# Minibinder edits against a Hyphomonadaceae DUF559 protein

The target was a DUF559 domain-containing protein from Hyphomonadaceae.

Target sequence: MGTQRNSTQIKRARRFRREANYPERIAWETLRKLRAHGFAVRRQHPVGPYVVDFAITKAQLVIEIDGGIHRLDEVVLRDEIRAQEIRQMGWRVLRVDAQHAIHPDHLWRVVVRAIGME

Starting binder: DEYLEFLKEMLKENMEDFKEDAKELSDELKKEFSKFEKKFNKADIKDLKEMKKYMKEFDKIFKKEEDQYAEMYKKKKKKKKKKKKKKGKKK

Here is the predicted structure of the unmutated complex.
Amino acid sequence: MGTQRNSTQIKRARRFRREANYPERIAWETLRKLRAHGFAVRRQHPVGPYVVDFAITKAQLVIEIDGGIHRLDEVVLRDEIRAQEIRQMGWRVLRVDAQHAIHPDHLWRVVVRAIGME
Amino acid sequence: DEYLEFLKEMLKENMEDFKEDAKELSDELKKEFSKFEKKFNKADIKDLKEMKKYMKEFDKIFKKEEDQYAEMYKKKKKKKKKKKKKKGKKK
């Protein structure tokens, strides 16, 4: 009973995450270009107990793509607690809504400003 | 376990990212990465301690990549004089 319910929830979660993770894939194609400017970007980088969406170690910057329009208040609170703990470990945290992260020019401009690449 | 398999998948994805963007890197660094890739793909990694050793080894290669790109960027900025009117800062 628990196993069958978990399998159904996992299938839904995987499909949901695949669709919600699309902004992260678009963001990666934008952010990886920073390498040519001297800022290498890692995706799915471990920071303490967390795996962050993107990390720029040279700038001590974590970039998190916050979920889509389906987000619950509980998920939003967890994201703020996560960000506070990451900051306590010495990282700066830049949170970008998925709706904005899919726009390469916008994402580029925000991140370039955050790392001081002007 | 699931976490170990996740870490293996994560490193494999990072290695593919490296290969896709590595065309301008030195032949020496490309060879170092190829040796690492063969070693990792043949390894039978059974625990997190061993997995972390591979992750640290890849981190060293990644730092060398980062340094090479940083140096190329610095050189392009220093050459700005004659190339500036054509493209501003770079060719």

All structures and outcomes here were computed, and nothing was measured in a lab.

## F6Q

Binder F6, in the first helix, rested against V51 on a target strand. Glutamine there was predicted to be helpful, and this candidate became the parent. Q6 only grazed V51, but binder N14 gained hydrogen bonds to target R42 and the R43 backbone. Removing the bulky ring may have let the helix settle differently.

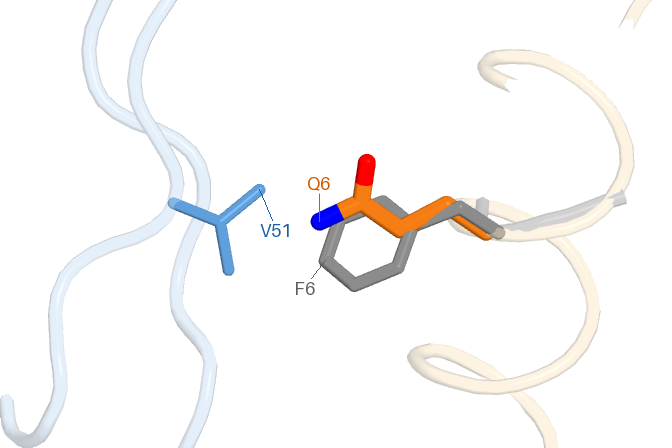
F6Q beside target V51, with the old binder laid onto the new pose (old side chain gray, new orange, target residues blue). These views use one predicted model apiece and draw its polar contacts as dashes; a bond that most other predictions lack is treated as absent in the text.

## F62Y + A70G

In the third helix, F62 lay against target A40, V41 and R42, while A70 brushed target G38 and K58. The modelled interaction got weaker, so the parent stayed. The pose shifted, Y62 kept only R42, and binder D21 lost its salt bridge to target R35. Either the added hydroxyl or the helix-loosening glycine could have been responsible.

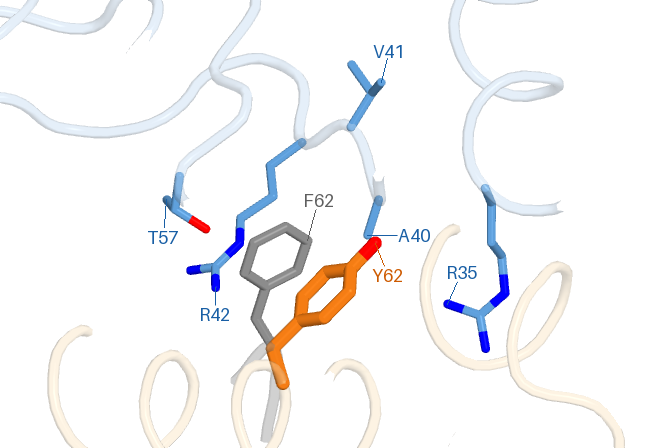
F62Y with target R35, A40, V41, R42 and T57.

## E9A + L11M + E13G + F62H

Binder E9 formed a salt bridge with target R14, L11 and E13 lightly touched target R42 and Q44 respectively, and F62 covered target A40 to R42. The set was a predicted loss and was dropped. Positions 9, 11 and 13 had no lasting contacts, and H62 reached only R42. Lost contacts and a glycine within the helix were both plausible causes.

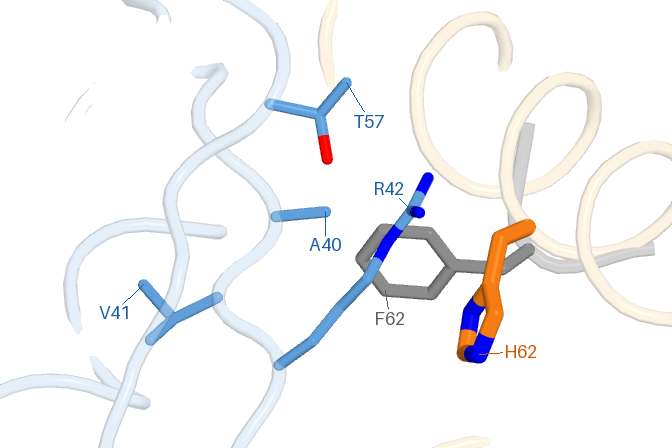
F62H with target A40, V41, R42 and T57.

## L11D + Y69E

Binder L11 sat at the edge of target R42, and Y69 lay across target R35, G38 and A40. This candidate was predicted to be very harmful and was discarded. It yielded no reliable pose, so its contacts could not be read. Carboxylates may have fitted poorly in these formerly hydrophobic positions, despite the nearby arginines.

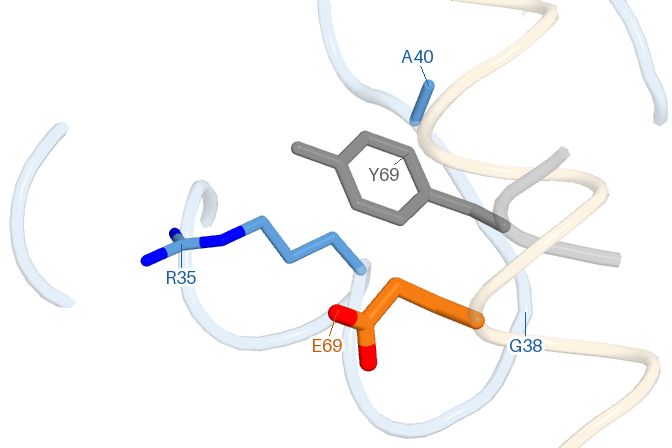
Y69E laid onto the parent's pose, near target R35, G38 and A40.

## E13L + E16D

Binder E13 just reached target Q44, and E16 had no lasting target contact. The pair brought a predicted gain and became the parent. L13 settled against target R43 and Q44, while D16 stayed clear. Leucine suits the nonpolar stems of long polar side chains and was the likelier contributor, though it was not tested alone.

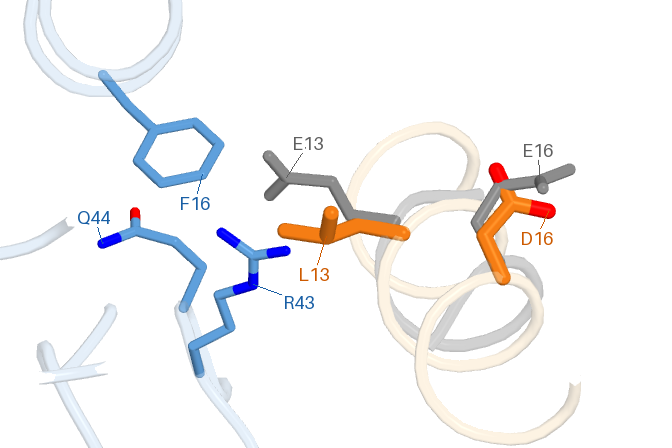
E13L and E16D with target F16, R43 and Q44.

## N14Q + Y69T + Y73I + K76R

Binder N14 hydrogen-bonded to target R42 and the R43 backbone. Y69 rested on target R35, Y73 on target H37, and K76 had no steady partner. The modelled interaction got stronger, and all four edits were carried forward.

Q14 kept the asparagine's bonds, added one to target H45 and lay against R42. T69 only skimmed R35 and G38, I73 retained H37, and R76 remained free. The longer reach of glutamine offered a plausible explanation, but its share could not be separated.

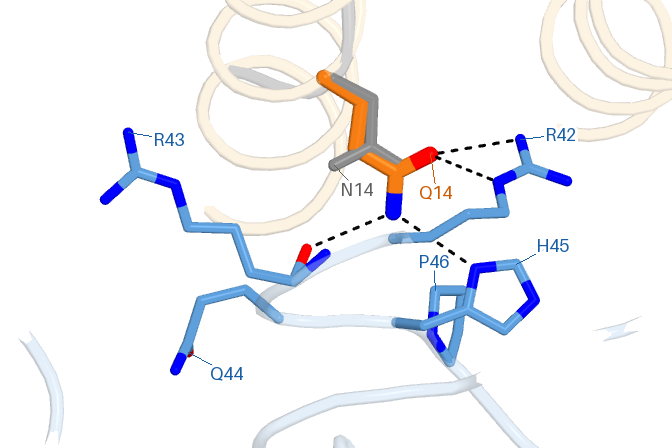
N14Q with target R42, R43, Q44, H45 and P46.

## Y3F + D21E

Binder Y3 had no steady contact, whereas D21 formed a salt bridge with R32 and leaned on R35, both in a target helix. The combination was predicted to be harmful and was set aside. F3 grazed target V51. E21 kept the bridge, lay against target W28 and R32, and made a backbone hydrogen bond with R35. These contacts did not explain the loss.

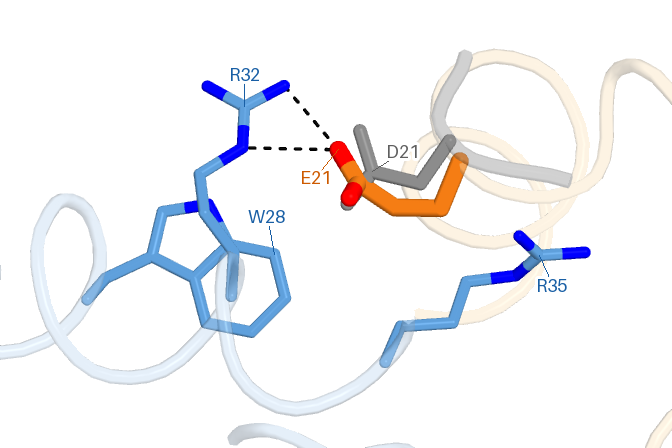
D21E with target W28, R32 and R35.

## D21E + D59N + F62L + E66D

Binder D21 and D59 paired with target R32 and R42 respectively. F62 rested on target A40 and R42, and E66 on A40. A large predicted loss left the parent in place.

E21 held R32, but neutral N59 lost its salt bridge. Binder D66 and E65 paired with R42 instead, while Q14 lost its hydrogen bond and packing there. L62 kept R42 but left A40. This rearrangement around R42 may have caused the damage.

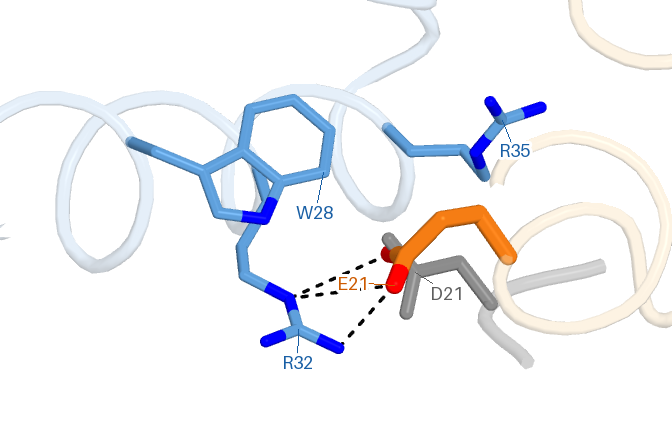
D21E in this candidate, with target W28, R32 and R35.

## E9D + F62W

Binder E9 by now had no stable partner, and F62 still sat on target A40 and R42. The edits were predicted to be harmless, but without a gain they were not adopted. D9 stayed free, and W62 extended to target R35. Meanwhile binder Q14 lost its bond to the target R43 backbone and binder M55 left target P46, perhaps offsetting the larger ring's reach.

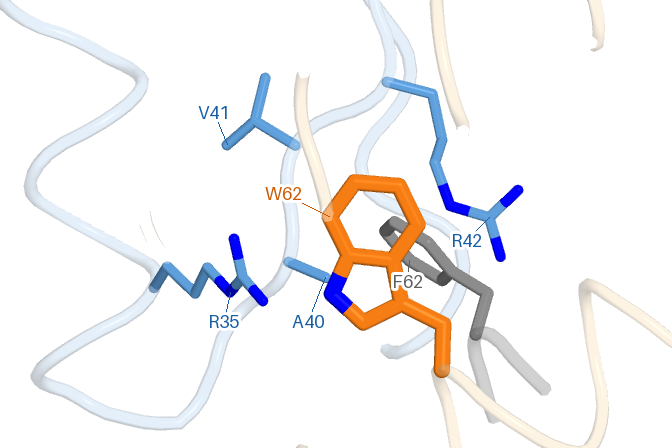
F62W with target R35, A40, V41 and R42.

## M10A + A70E

Binder M10 lay against target Q44 and V51, and A70 was barely in reach of target K58. The result was a predicted gain, making this the parent. E70 formed a salt bridge with K58. A10 kept Q44, and binder Q6 now rested on V51. Both the new charge pair and a closer fit around the smaller alanine could have contributed.

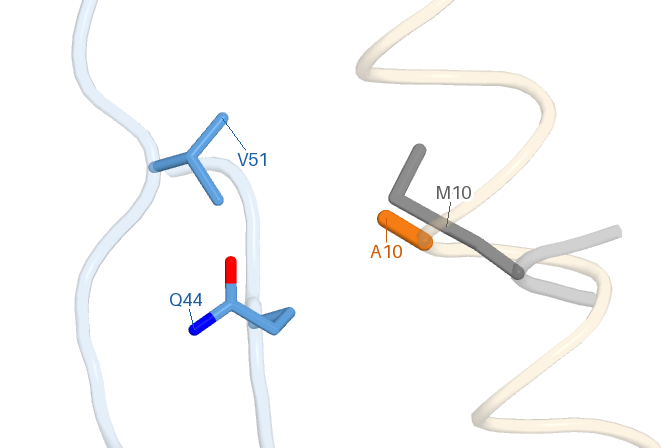
M10A with target Q44 and V51.

## Q14D + L48V + E65V + I73Y

Binder Q14 bonded to target R42, H45 and the R43 backbone. E65 paired with target R35, I73 touched target H37, and L48 made no steady contact. The modelled interaction got much weaker, and the edits were dropped.

D14 offered only a salt bridge to R42, and V65 hardly reached R35. Y73 kept H37, and V48 stayed clear. Aspartate is shorter than glutamine and lacks its donor group, so the lost hydrogen bonds were a likely cause, along with the missing E65 bridge.

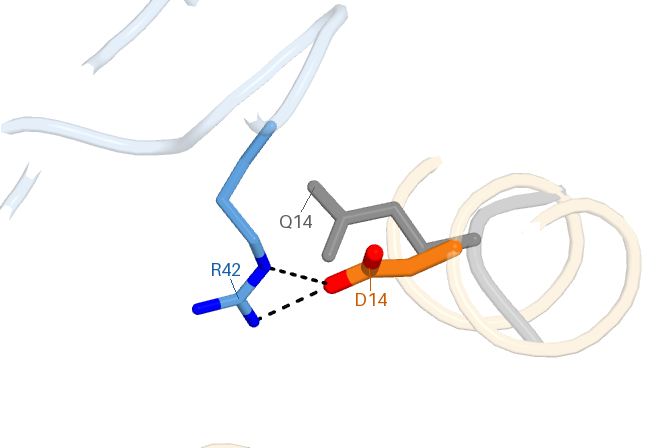
Q14D beside target R42, with the old binder laid onto the new pose.

## E2Q + L13P

Binder E2 had no lasting contact, while L13 lay on target R43 and Q44. This pair was predicted to be strongly harmful and was not kept. Neither new residue held the target. Proline cannot donate a helical backbone hydrogen bond, so it probably distorted the helix right beside binder Q14.

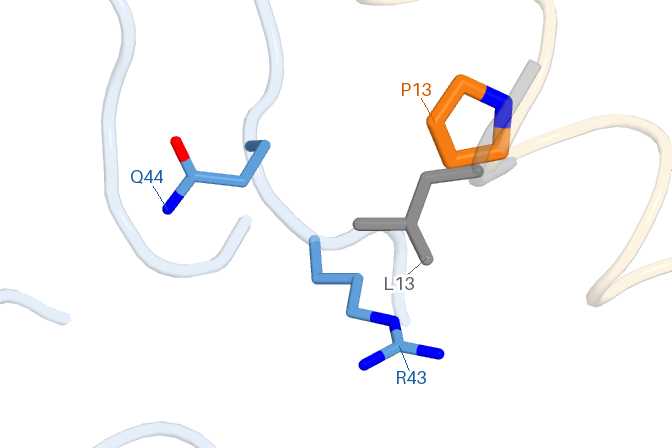
L13P with target R43 and Q44.

## L13Q + L48F

Binder L13 again started on target R43 and Q44, with L48 off the interface. The modelled interaction was essentially unchanged, as was the parent. Q13 still leaned on R43, and F48 found no partner. Position 13 therefore seemed to accept a helix-friendly polar side chain as readily as leucine.

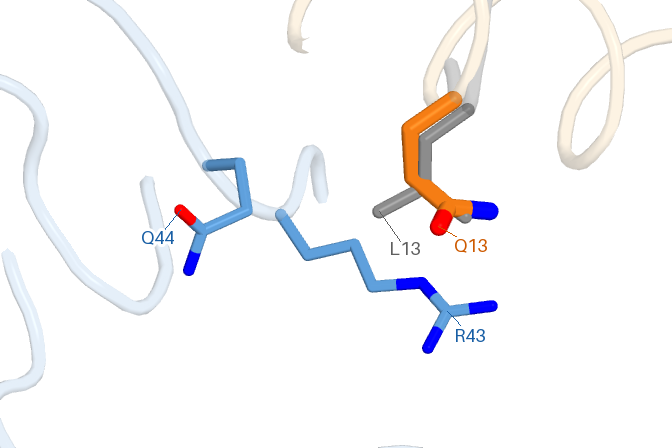
L13Q with target R43 and Q44.

## F62S + E70M

Binder F62 covered target A40 and R42, and E70 paired with target K58. Neither gain nor loss was predicted, so the parent remained. S62 made only glancing contact, and M70 moved onto target G38. Binder F58 came to rest on R42, possibly making up for the missing ring.

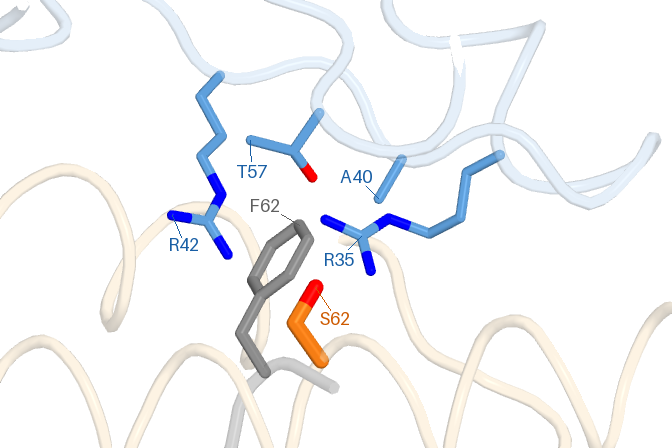
F62S with target R35, A40, R42 and T57.

## A22L + D59S

Binder A22, in a loop, brushed target R35, and D59 formed a salt bridge with target R42. The candidate was a predicted loss and went no further. L22 had no steady contact, and S59 made a neutral hydrogen bond to R42. As with D59N, removing this charge accompanied a loss, suggesting that R42 favored an acidic partner here.

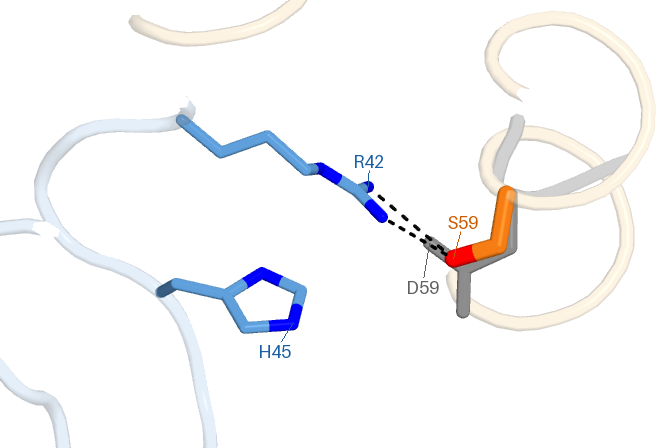
D59S with target R42 and H45.

## A22E + F62I

Binder A22 lightly touched target R35, and F62 rested on target A40 and R42. These edits were predicted to be harmless but were not carried forward. E22 and I62 only skimmed those same partners, while binder F18 and E65 gained packing on R35. Neighbors again seemed able to compensate for less contact at position 62.

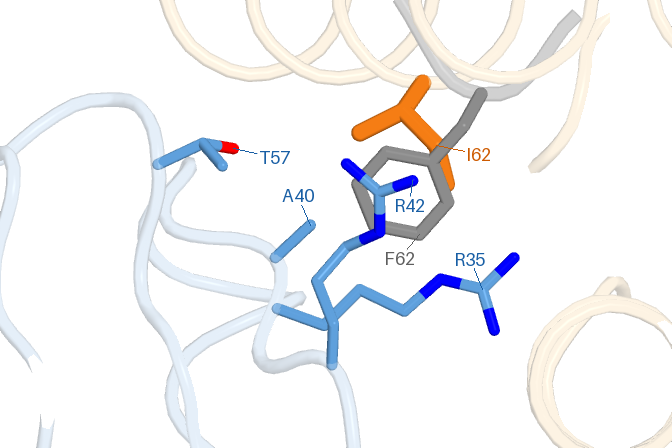
F62I with target R35, A40, R42 and T57.

## D21E

Binder D21 paired with target R32 and leaned on R35. Lengthening it made no appreciable predicted difference, and the parent stood. E21 kept both contacts and added packing on target W28 and R32. This pointed to the accompanying edits as the cause of the earlier D21E losses, although the parent had since changed.

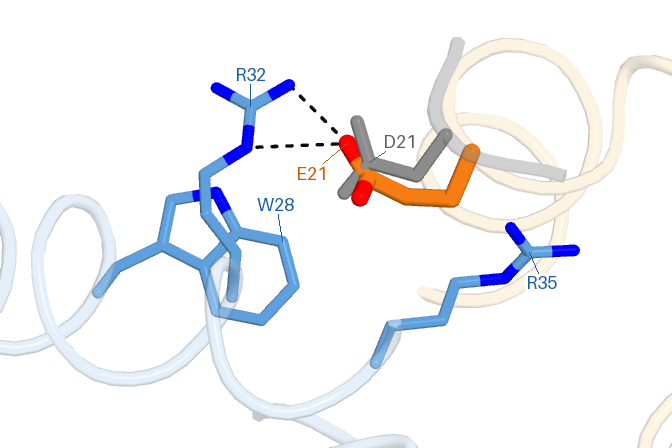
D21E as a single edit, with target W28, R32 and R35.

## The final design

The best design came from the M10A + A70E candidate and carried F6Q + M10A + E13L + N14Q + E16D + Y69T + A70E + Y73I + K76R. Its interface was modelled with confidence, and its predicted interaction was far stronger than the starting binder's.

Final binder: DEYLEQLKEALKLQMDDFKEDAKELSDELKKEFSKFEKKFNKADIKDLKEMKKYMKEFDKIFKKEEDQTEEMIKKRKKKKKKKKKKKGKKK

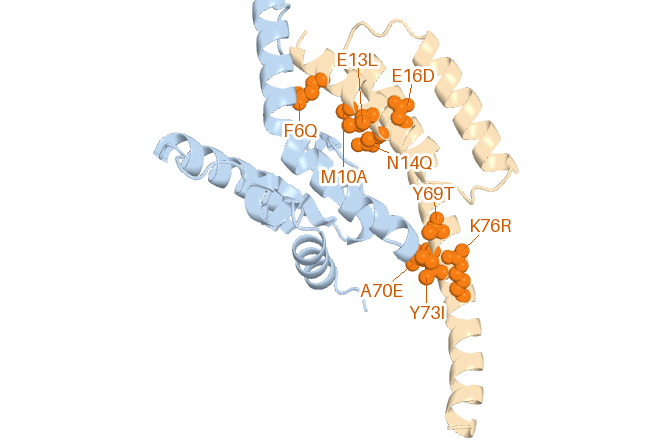
The final complex, with the target pale blue, the binder pale orange and side chains that differ from the start as orange spheres.

## What the predictions favored

The predictions favored an acidic face against the target's basic residues. Binder D17 paired with target R43, E20 and D21 with R32, D59 with R42, and E65 with R35. Position 21 accepted either acid, and the bridge from binder E70 to target K58 appeared replaceable.

Along the first helix, they favored glutamine at 14 to bond with target R42, R43 and H45, and leucine or glutamine at 13 against R43. Glutamine beat phenylalanine at 6, and alanine sufficed at 10. Binder L7 and M55 supplied hydrophobic packing on target P46, and I73 on target H37. Position 62 tolerated tryptophan, isoleucine and serine, although tyrosine, histidine and leucine appeared in losing combinations.

The changes to avoid, all seen alongside other edits, were proline or glycine in the contacting helices, loss of charge at 59 or 65, aspartate at 14, and acids at 11 and 69 together.